# Minibinder design against gamma-glutamylcyclotransferase

The target is gamma-glutamylcyclotransferase from a Chloroflexota bacterium.

Target sequence: MKSPFFYFGFGSNLNESRLHIHCPSAQFLTTAELPHFRLAFTIRSENTWQGGVGDILPSSDESVWGALWLIDDEDSEELDKQEGVFRTPPAYQRKSVQVRTPANDLITCRTYQVVSPNFAGYSPSSAYKETMLKGAKEIGLPDFYIDFLENI

Starting binder sequence: MKLAKIKVKSLNAVKAVFLEYGEDLGINMFKVGKKESKEGQKLYDPKTRTLTFDAKDKDKVEEVVKEAEQ

All structures and binding effects described here are computed, not measured.

## Binder helix 1 and the surface around target F6

The first mutant is N12L+V14I, in binder helix 1, where N12 grazes target F6 and V14 grazes target L29 and L70. It is predicted to bind more strongly than the starting design, and both substitutions are kept. L12 now rests against target F6 and I14 against target L29, while binder N28 and L43 gain hydrogen bonds to target D72 and Q27, respectively. The greasier side chains plausibly cover this nonpolar surface better, though their shares cannot be separated.

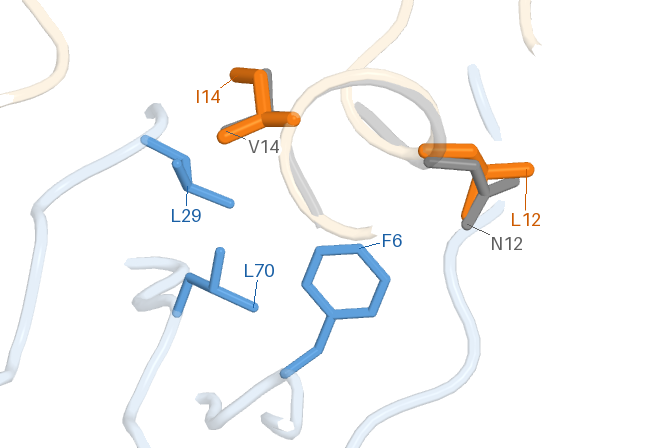
N12L+V14I near target F6, L29 and L70, with old side chains in gray, new ones in orange and target residues in blue. Only one of the repeated predictions is pictured each time, with dashes for its possible hydrogen bonds; the text follows the consensus of the predictions, so the two can differ.

L11W+L12W replaces two binder leucines: L11 lies against target F6, L29 and I107, and L12 against target F6. Introduced into the best design so far, the pair produces a large predicted loss in binding. No reliable binding arrangement emerges, perhaps because adjacent tryptophans cannot fit where the leucines do.

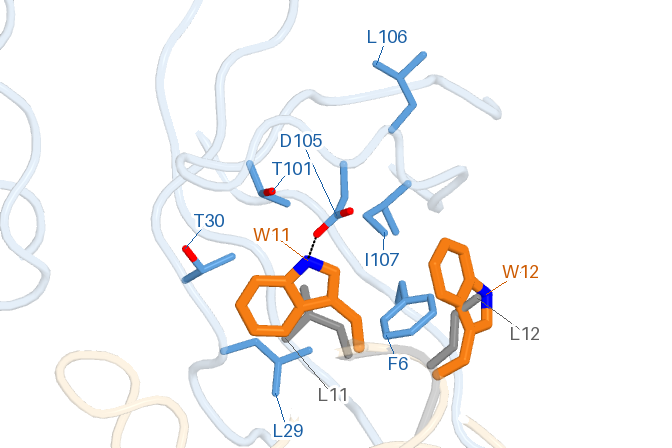
L11W+L12W with target F6, L29 and I107 among the surrounding residues.

L11S+Y44M changes the same L11 along with binder loop residue Y44, which contacts target L29 and hydrogen-bonds to target Q27 through its backbone. According to the model, this likely diminishes binding greatly. The binder's placement becomes uncertain. Serine would leave the nonpolar patch uncovered, and losing the ring at 44 may add to the cost.

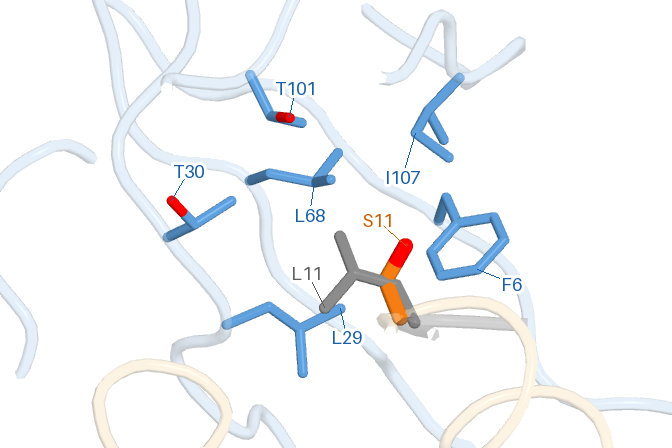
L11S, laid onto the earlier design's pose, near target F6, L29 and I107.

L11F+F30L+Q41T+L43Y again alters L11, plus binder F30 in helix 2, which spans target P4, S25, Q27, L70, I71 and D72. In the following binder loop, Q41 brushes target Q27, and L43 both leans on it and makes a backbone hydrogen bond to it. Predicted binding is severely impaired. With no dependable pose, the cause is unclear, although both L11 and F30 have broad contacts to lose.

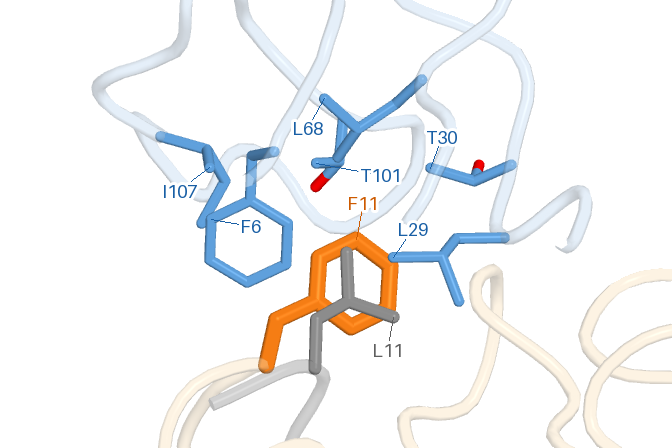
L11F near target F6, L29, L68 and I107.

## Binder contacts around target L70 and Q27

F18Y+F30L pairs that F30 substitution with one at helix 1 residue F18, which lies against target Q27 and L70. The prediction for this mutant is that it binds the target worse. Y18 reaches target P4 and L70, but L30 makes no lasting contact, and the hydrogen bond from binder N28 to target D72 disappears. Leucine seems unable to replace the broad ring at 30, though the added hydroxyl at 18 may also matter.

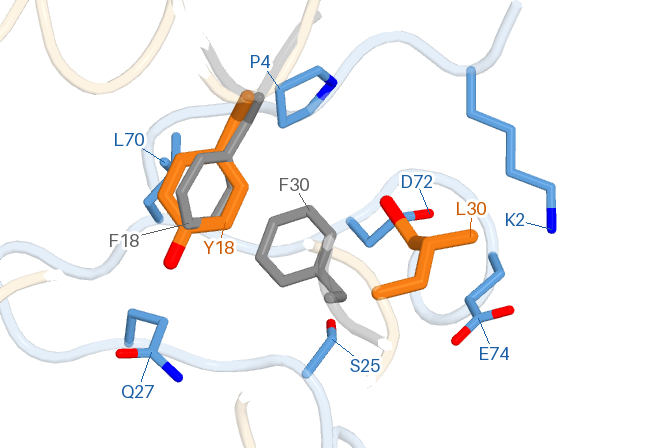
F18Y+F30L near target P4, S25, Q27, L70 and D72.

L11F+N28D+K31R+L43E changes binder L11 and L43 along with two polar contacts: loop residue N28 hydrogen-bonds to target D72, and K31 in helix 2 forms a salt bridge with target E74. The mutant is expected to bind far less strongly. The model cannot place it with confidence. An aspartate facing target D72 could be repelled, but any of the substitutions may contribute.

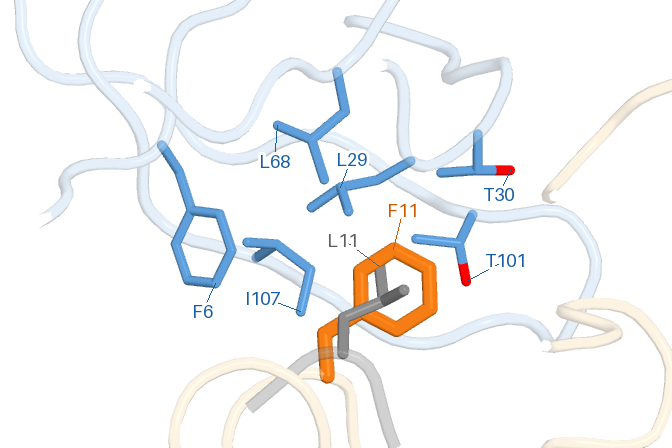
L11F beside target F6, L29, T30 and I107.

K15L+Y44F alters binder K15, which lies across target P4, F6 and L70 from helix 1, and Y44, beside target L29. In the best design so far, it produces a predicted gain in binding, and both substitutions are carried forward. L15 covers target P4 and F6, F44 keeps the tyrosine's contacts, and binder G40 gains a backbone hydrogen bond with target P24, though binder I14 and F18 each give up some contact. Leucine plausibly suits this nonpolar spot better than charged lysine, but it is not tested alone.

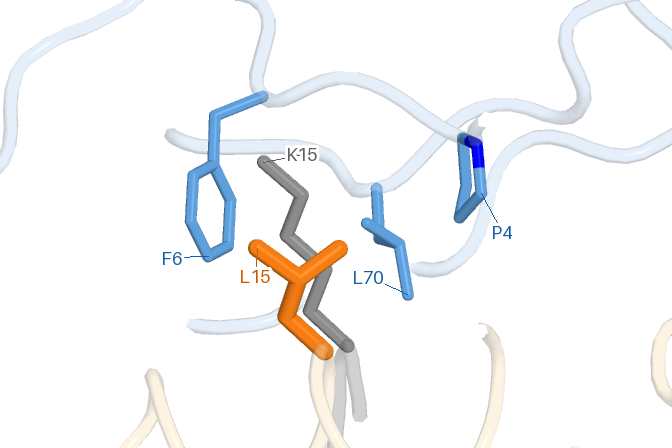
K15L near target P4, F6 and L70.

E20Y+L43I changes binder E20, a helix 1 residue with no persistent target contact, and L43, which meets target Q27 through packing and a backbone hydrogen bond. The model suggests that this enhances binding, so both are kept. Neither new residue holds a stable contact in this prediction, and the bond from binder G40 to target P24 is lost. The contacts do not explain the gain.

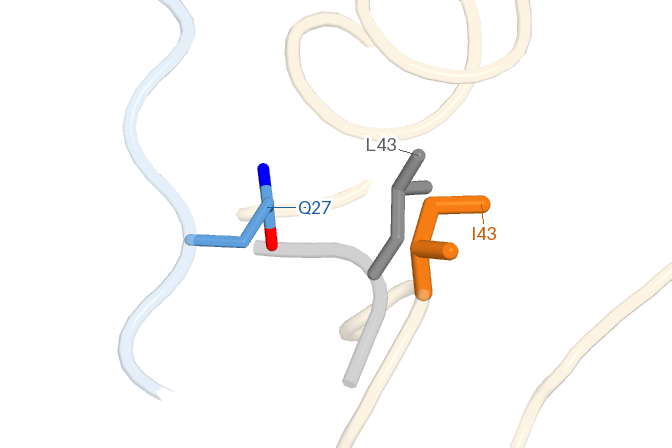
L43I beside target Q27.

## The target's N-terminal loop and the D72 region

L19Y+F30E replaces binder L19, which sits against target S3 and P4 from helix 1, and the widely contacting F30. Computed binding is greatly impaired. The binder shifts, both new residues lose touch with the target, and its polar links to target D72 and E74 break. Glutamate at 30 probably fails to replace the ring's packing and may also be repelled by these acidic residues.

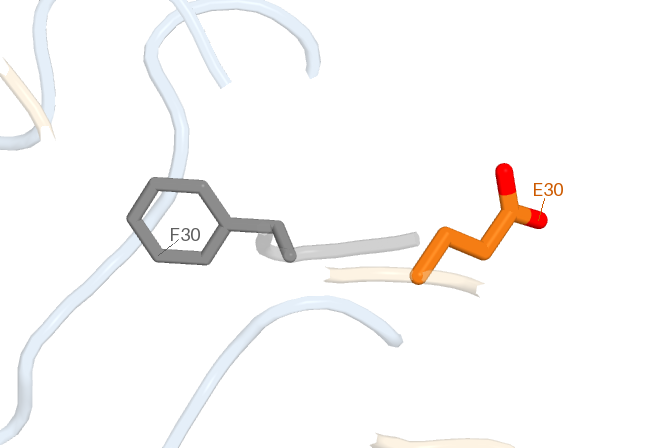
F30E, with the old binder laid onto the new pose and no target residue close enough to draw.

L19E+F30S+F44Y+F53Y changes L19 and F30 differently, restores tyrosine at binder position 44 beside target L29, and alters F53, a binder strand residue with no regular target contact. The model's verdict is that it binds the target worse. E19 touches target P4 and Y44 stays on target L29. S30 contacts target S25 and hydrogen-bonds to target D72, which seems a poor exchange for the ring's wide coverage.

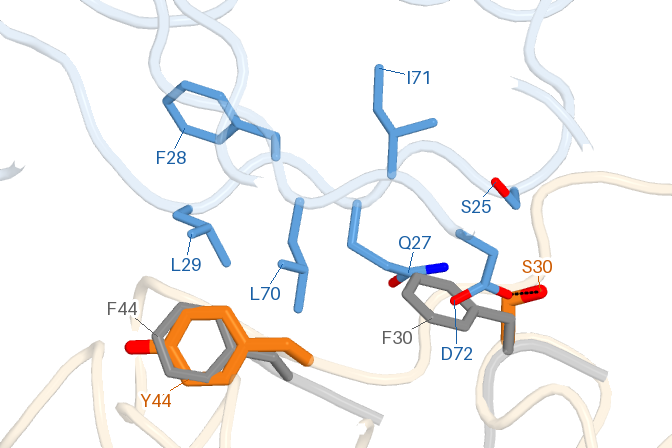
F30S+F44Y near target S25, Q27, L29, L70 and D72.

L19E+F44Y takes just two of those substitutions, at the binder residues facing target S3 and P4 and target L29. This mutant is predicted to bind about as strongly as the best design so far and is not adopted. E19 hydrogen-bonds to target S3, perhaps offsetting the lost contact with target P4, and Y44 still meets target L29. The previous loss therefore points to F30S or F53Y, with F30S the likelier cause given its contacts.

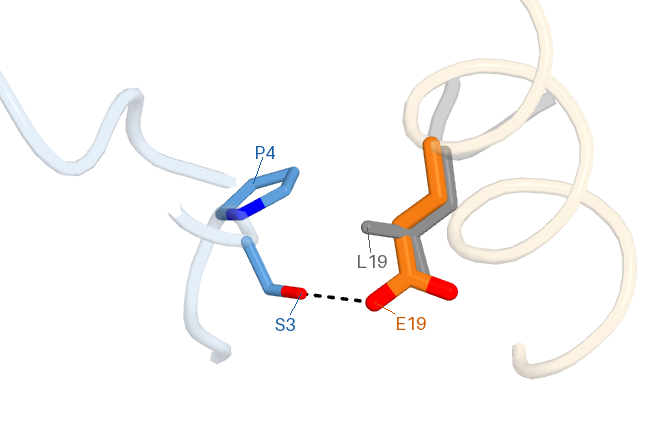
L19E beside target S3 and P4.

L19E+E36L+F44Y+E63K combines that pair with changes at binder E36 in helix 2 and E63 in helix 3, neither of which regularly touches the target. Together they produce a large predicted gain in binding, and all four are carried forward. E19 again bonds to target S3, L36 and K63 make no lasting contact, and binder K31 loses its salt bridge to target E74.

Since L19E+F44Y alone is neutral, the gain appears to need E36L, E63K or both. The contacts do not account for it; a steadier binder fold or less negative charge near an acidic target are possibilities.

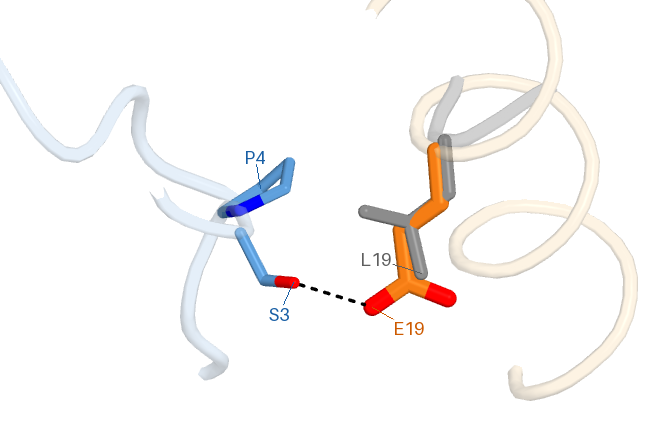
L19E with target S3 and P4.

## The margins near target D105 and M1

K9E+S10D changes two binder loop residues just before helix 1, both in faint contact with target D105. According to the model, this likely diminishes binding sharply. E9 still grazes target D105, D10 loses contact, and the binder shifts, costing L11, L12 and E19 some of their interactions. Repulsion between the new carboxylates and target D105 is a reasonable explanation.

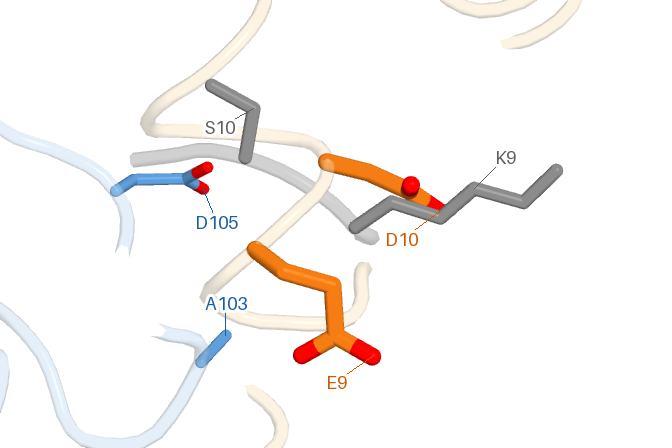
K9E+S10D near target A103 and D105.

G22Y+R49N alters binder G22 in helix 1, which brushes target M1, and loop residue R49, which brushes target A103 and D105. Predicted binding is essentially preserved, and the best design so far is unchanged. Y22 and binder E23 settle against target M1, while N49 loses contact and binder F30 leaves target Q27. These changes may cancel, or contact with the target's very end may be worth little.

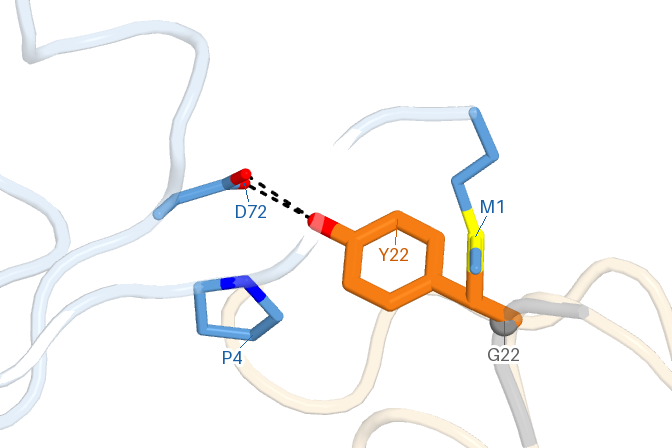
G22Y near target M1, P4 and D72.

## Binder side chains over the target's strands

F30S+Y44L replaces the binder ring that spans target P4 to L70 and the one resting on target L29. The expectation from the model is that it binds the target much worse. No trustworthy pose is found. The loss exceeds that of the earlier F30S mutant, hinting that the ring at 44 matters too, although the backgrounds differ.

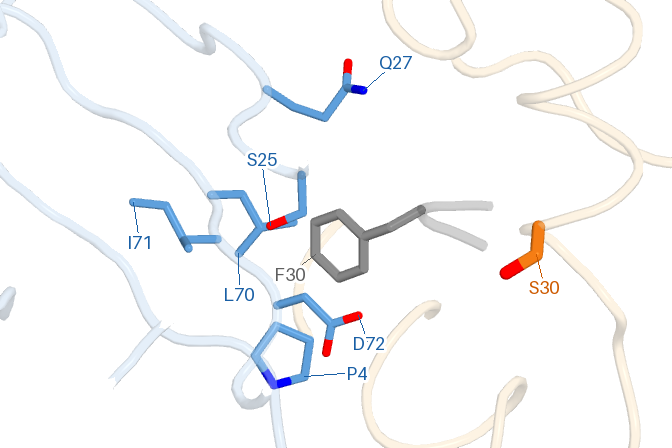
F30S, laid onto the earlier design's pose, near target P4, S25, Q27, L70, I71 and D72.

S10T+F18M changes binder S10, lightly touching target D105, and F18, against target L70. The mutant is expected to bind much less strongly. T10 loses contact and M18 keeps it. Binder R49 gains a salt bridge to target D105, but binder L11, N28 and P46 lose their links to target L29, D72 and F28, respectively. Flexible methionine may brace the interface less well than a ring, or position 10 may simply tolerate little change.

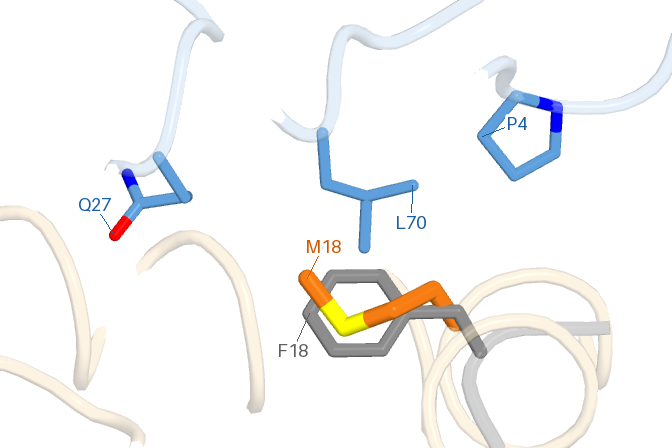
F18M near target P4, Q27 and L70.

L11F+N28M replaces binder L11, which now adds a backbone hydrogen bond with target D105 to its usual contacts, and N28, the partner of target D72. In the best design so far, this produces a large computed loss in binding. F11 extends to target T30, L68 and T101, yet M28 loses the hydrogen bond, and binder L12, E19 and F30 each shed contact. The larger ring may improve its own coverage while displacing other residues, though N28M could share the blame.

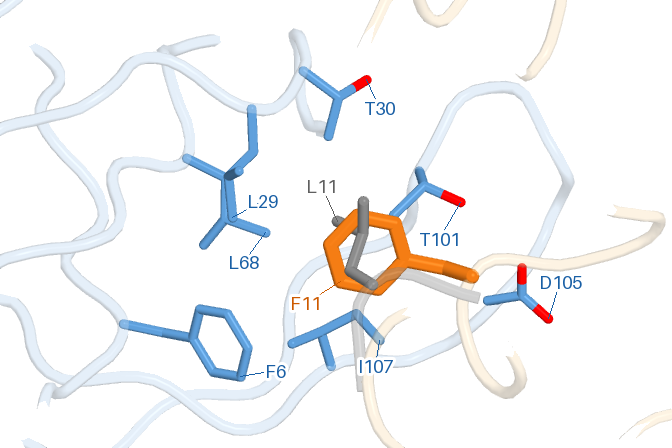
L11F near target F6, L29, T30, L68, T101, D105 and I107.

F18L+P46E changes binder F18, on target L70, and loop residue P46, on target F28. The model indicates that it likely diminishes binding greatly. L18 touches target P4 and L70 and E46 stays on target F28, but binder L12 leaves target F6 and E19 leaves target S3. Losing the ring may reseat helix 1, and losing proline may loosen the loop.

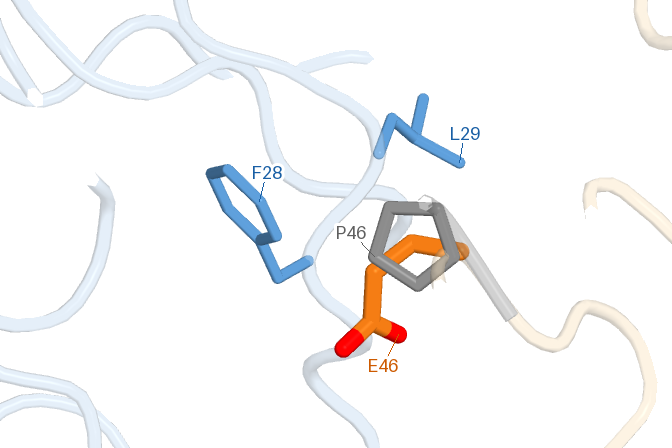
P46E near target F28 and L29.

L11Y+I14Y+L15V+G22Y remodels binder helix 1: L11 lies on target F6, L29 and I107, I14 skims target L29 and L70, L15 covers target P4 and F6, and G22 skims target M1. Predicted binding is heavily impaired. Y14 hydrogen-bonds to target Q27 and Y22 reaches target M1 and K2, but the binder shifts. Y11 and L12 lose target F6, V15 loses target P4, and E19 loses target S3. The added bulk probably prevents the helix from seating as before.

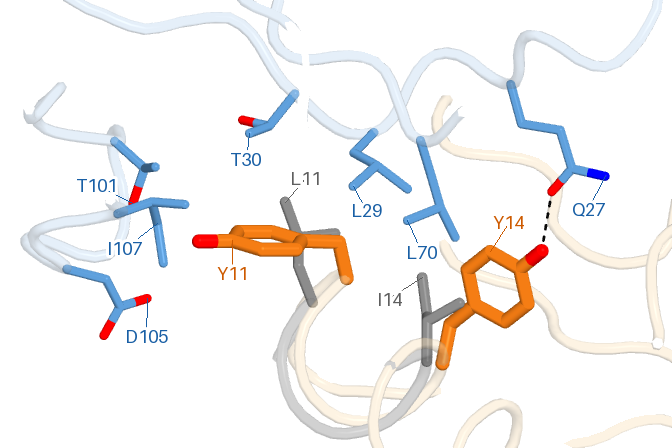
L11Y+I14Y, with the old binder laid onto the new pose, near target Q27, L29, L70 and I107.

## What this target wants from a binder

The best design overall is N12L+V14I+K15L+L19E+E20Y+E36L+L43I+E63K, with position 44 back at its original tyrosine. It is predicted to bind far better than the start, through a confidently modelled interface.

Final binder sequence: MKLAKIKVKSLLAILAVFEYYGEDLGINMFKVGKKLSKEGQKIYDPKTRTLTFDAKDKDKVEKVVKEAEQ

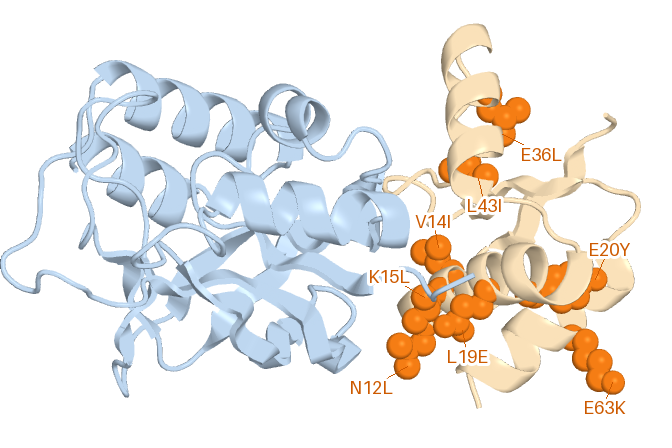
The whole final complex, with the target in pale blue, the binder in pale orange and side chains that differ from the start as orange spheres.

The predictions favor leucines at binder positions 11, 12 and 15, covering the nonpolar surface of target P4, F6, L29 and I107. They favor phenylalanine at 18 against target L70, and at 30 across target P4, S25, Q27 and L70 to D72. Every mutant that changes L11, F18 or F30 is predicted to bind worse, though each also carries other substitutions.

Around this core, the modelled interface uses binder N28 to hydrogen-bond with target D72, I43 on target Q27, either tyrosine or phenylalanine at 44 on target L29, and P46 on target F28. Binder position 19 accepts leucine or a glutamate bonding to target S3. E36L+E63K is worth retaining, although it makes no steady contact.

The predictions argue against aromatic bulk or serine at binder position 11, giving up the ring at 30, and acidic side chains facing target D72 or D105. They also warn against judging a substitution by its own new contacts, since these can come with losses elsewhere along the interface.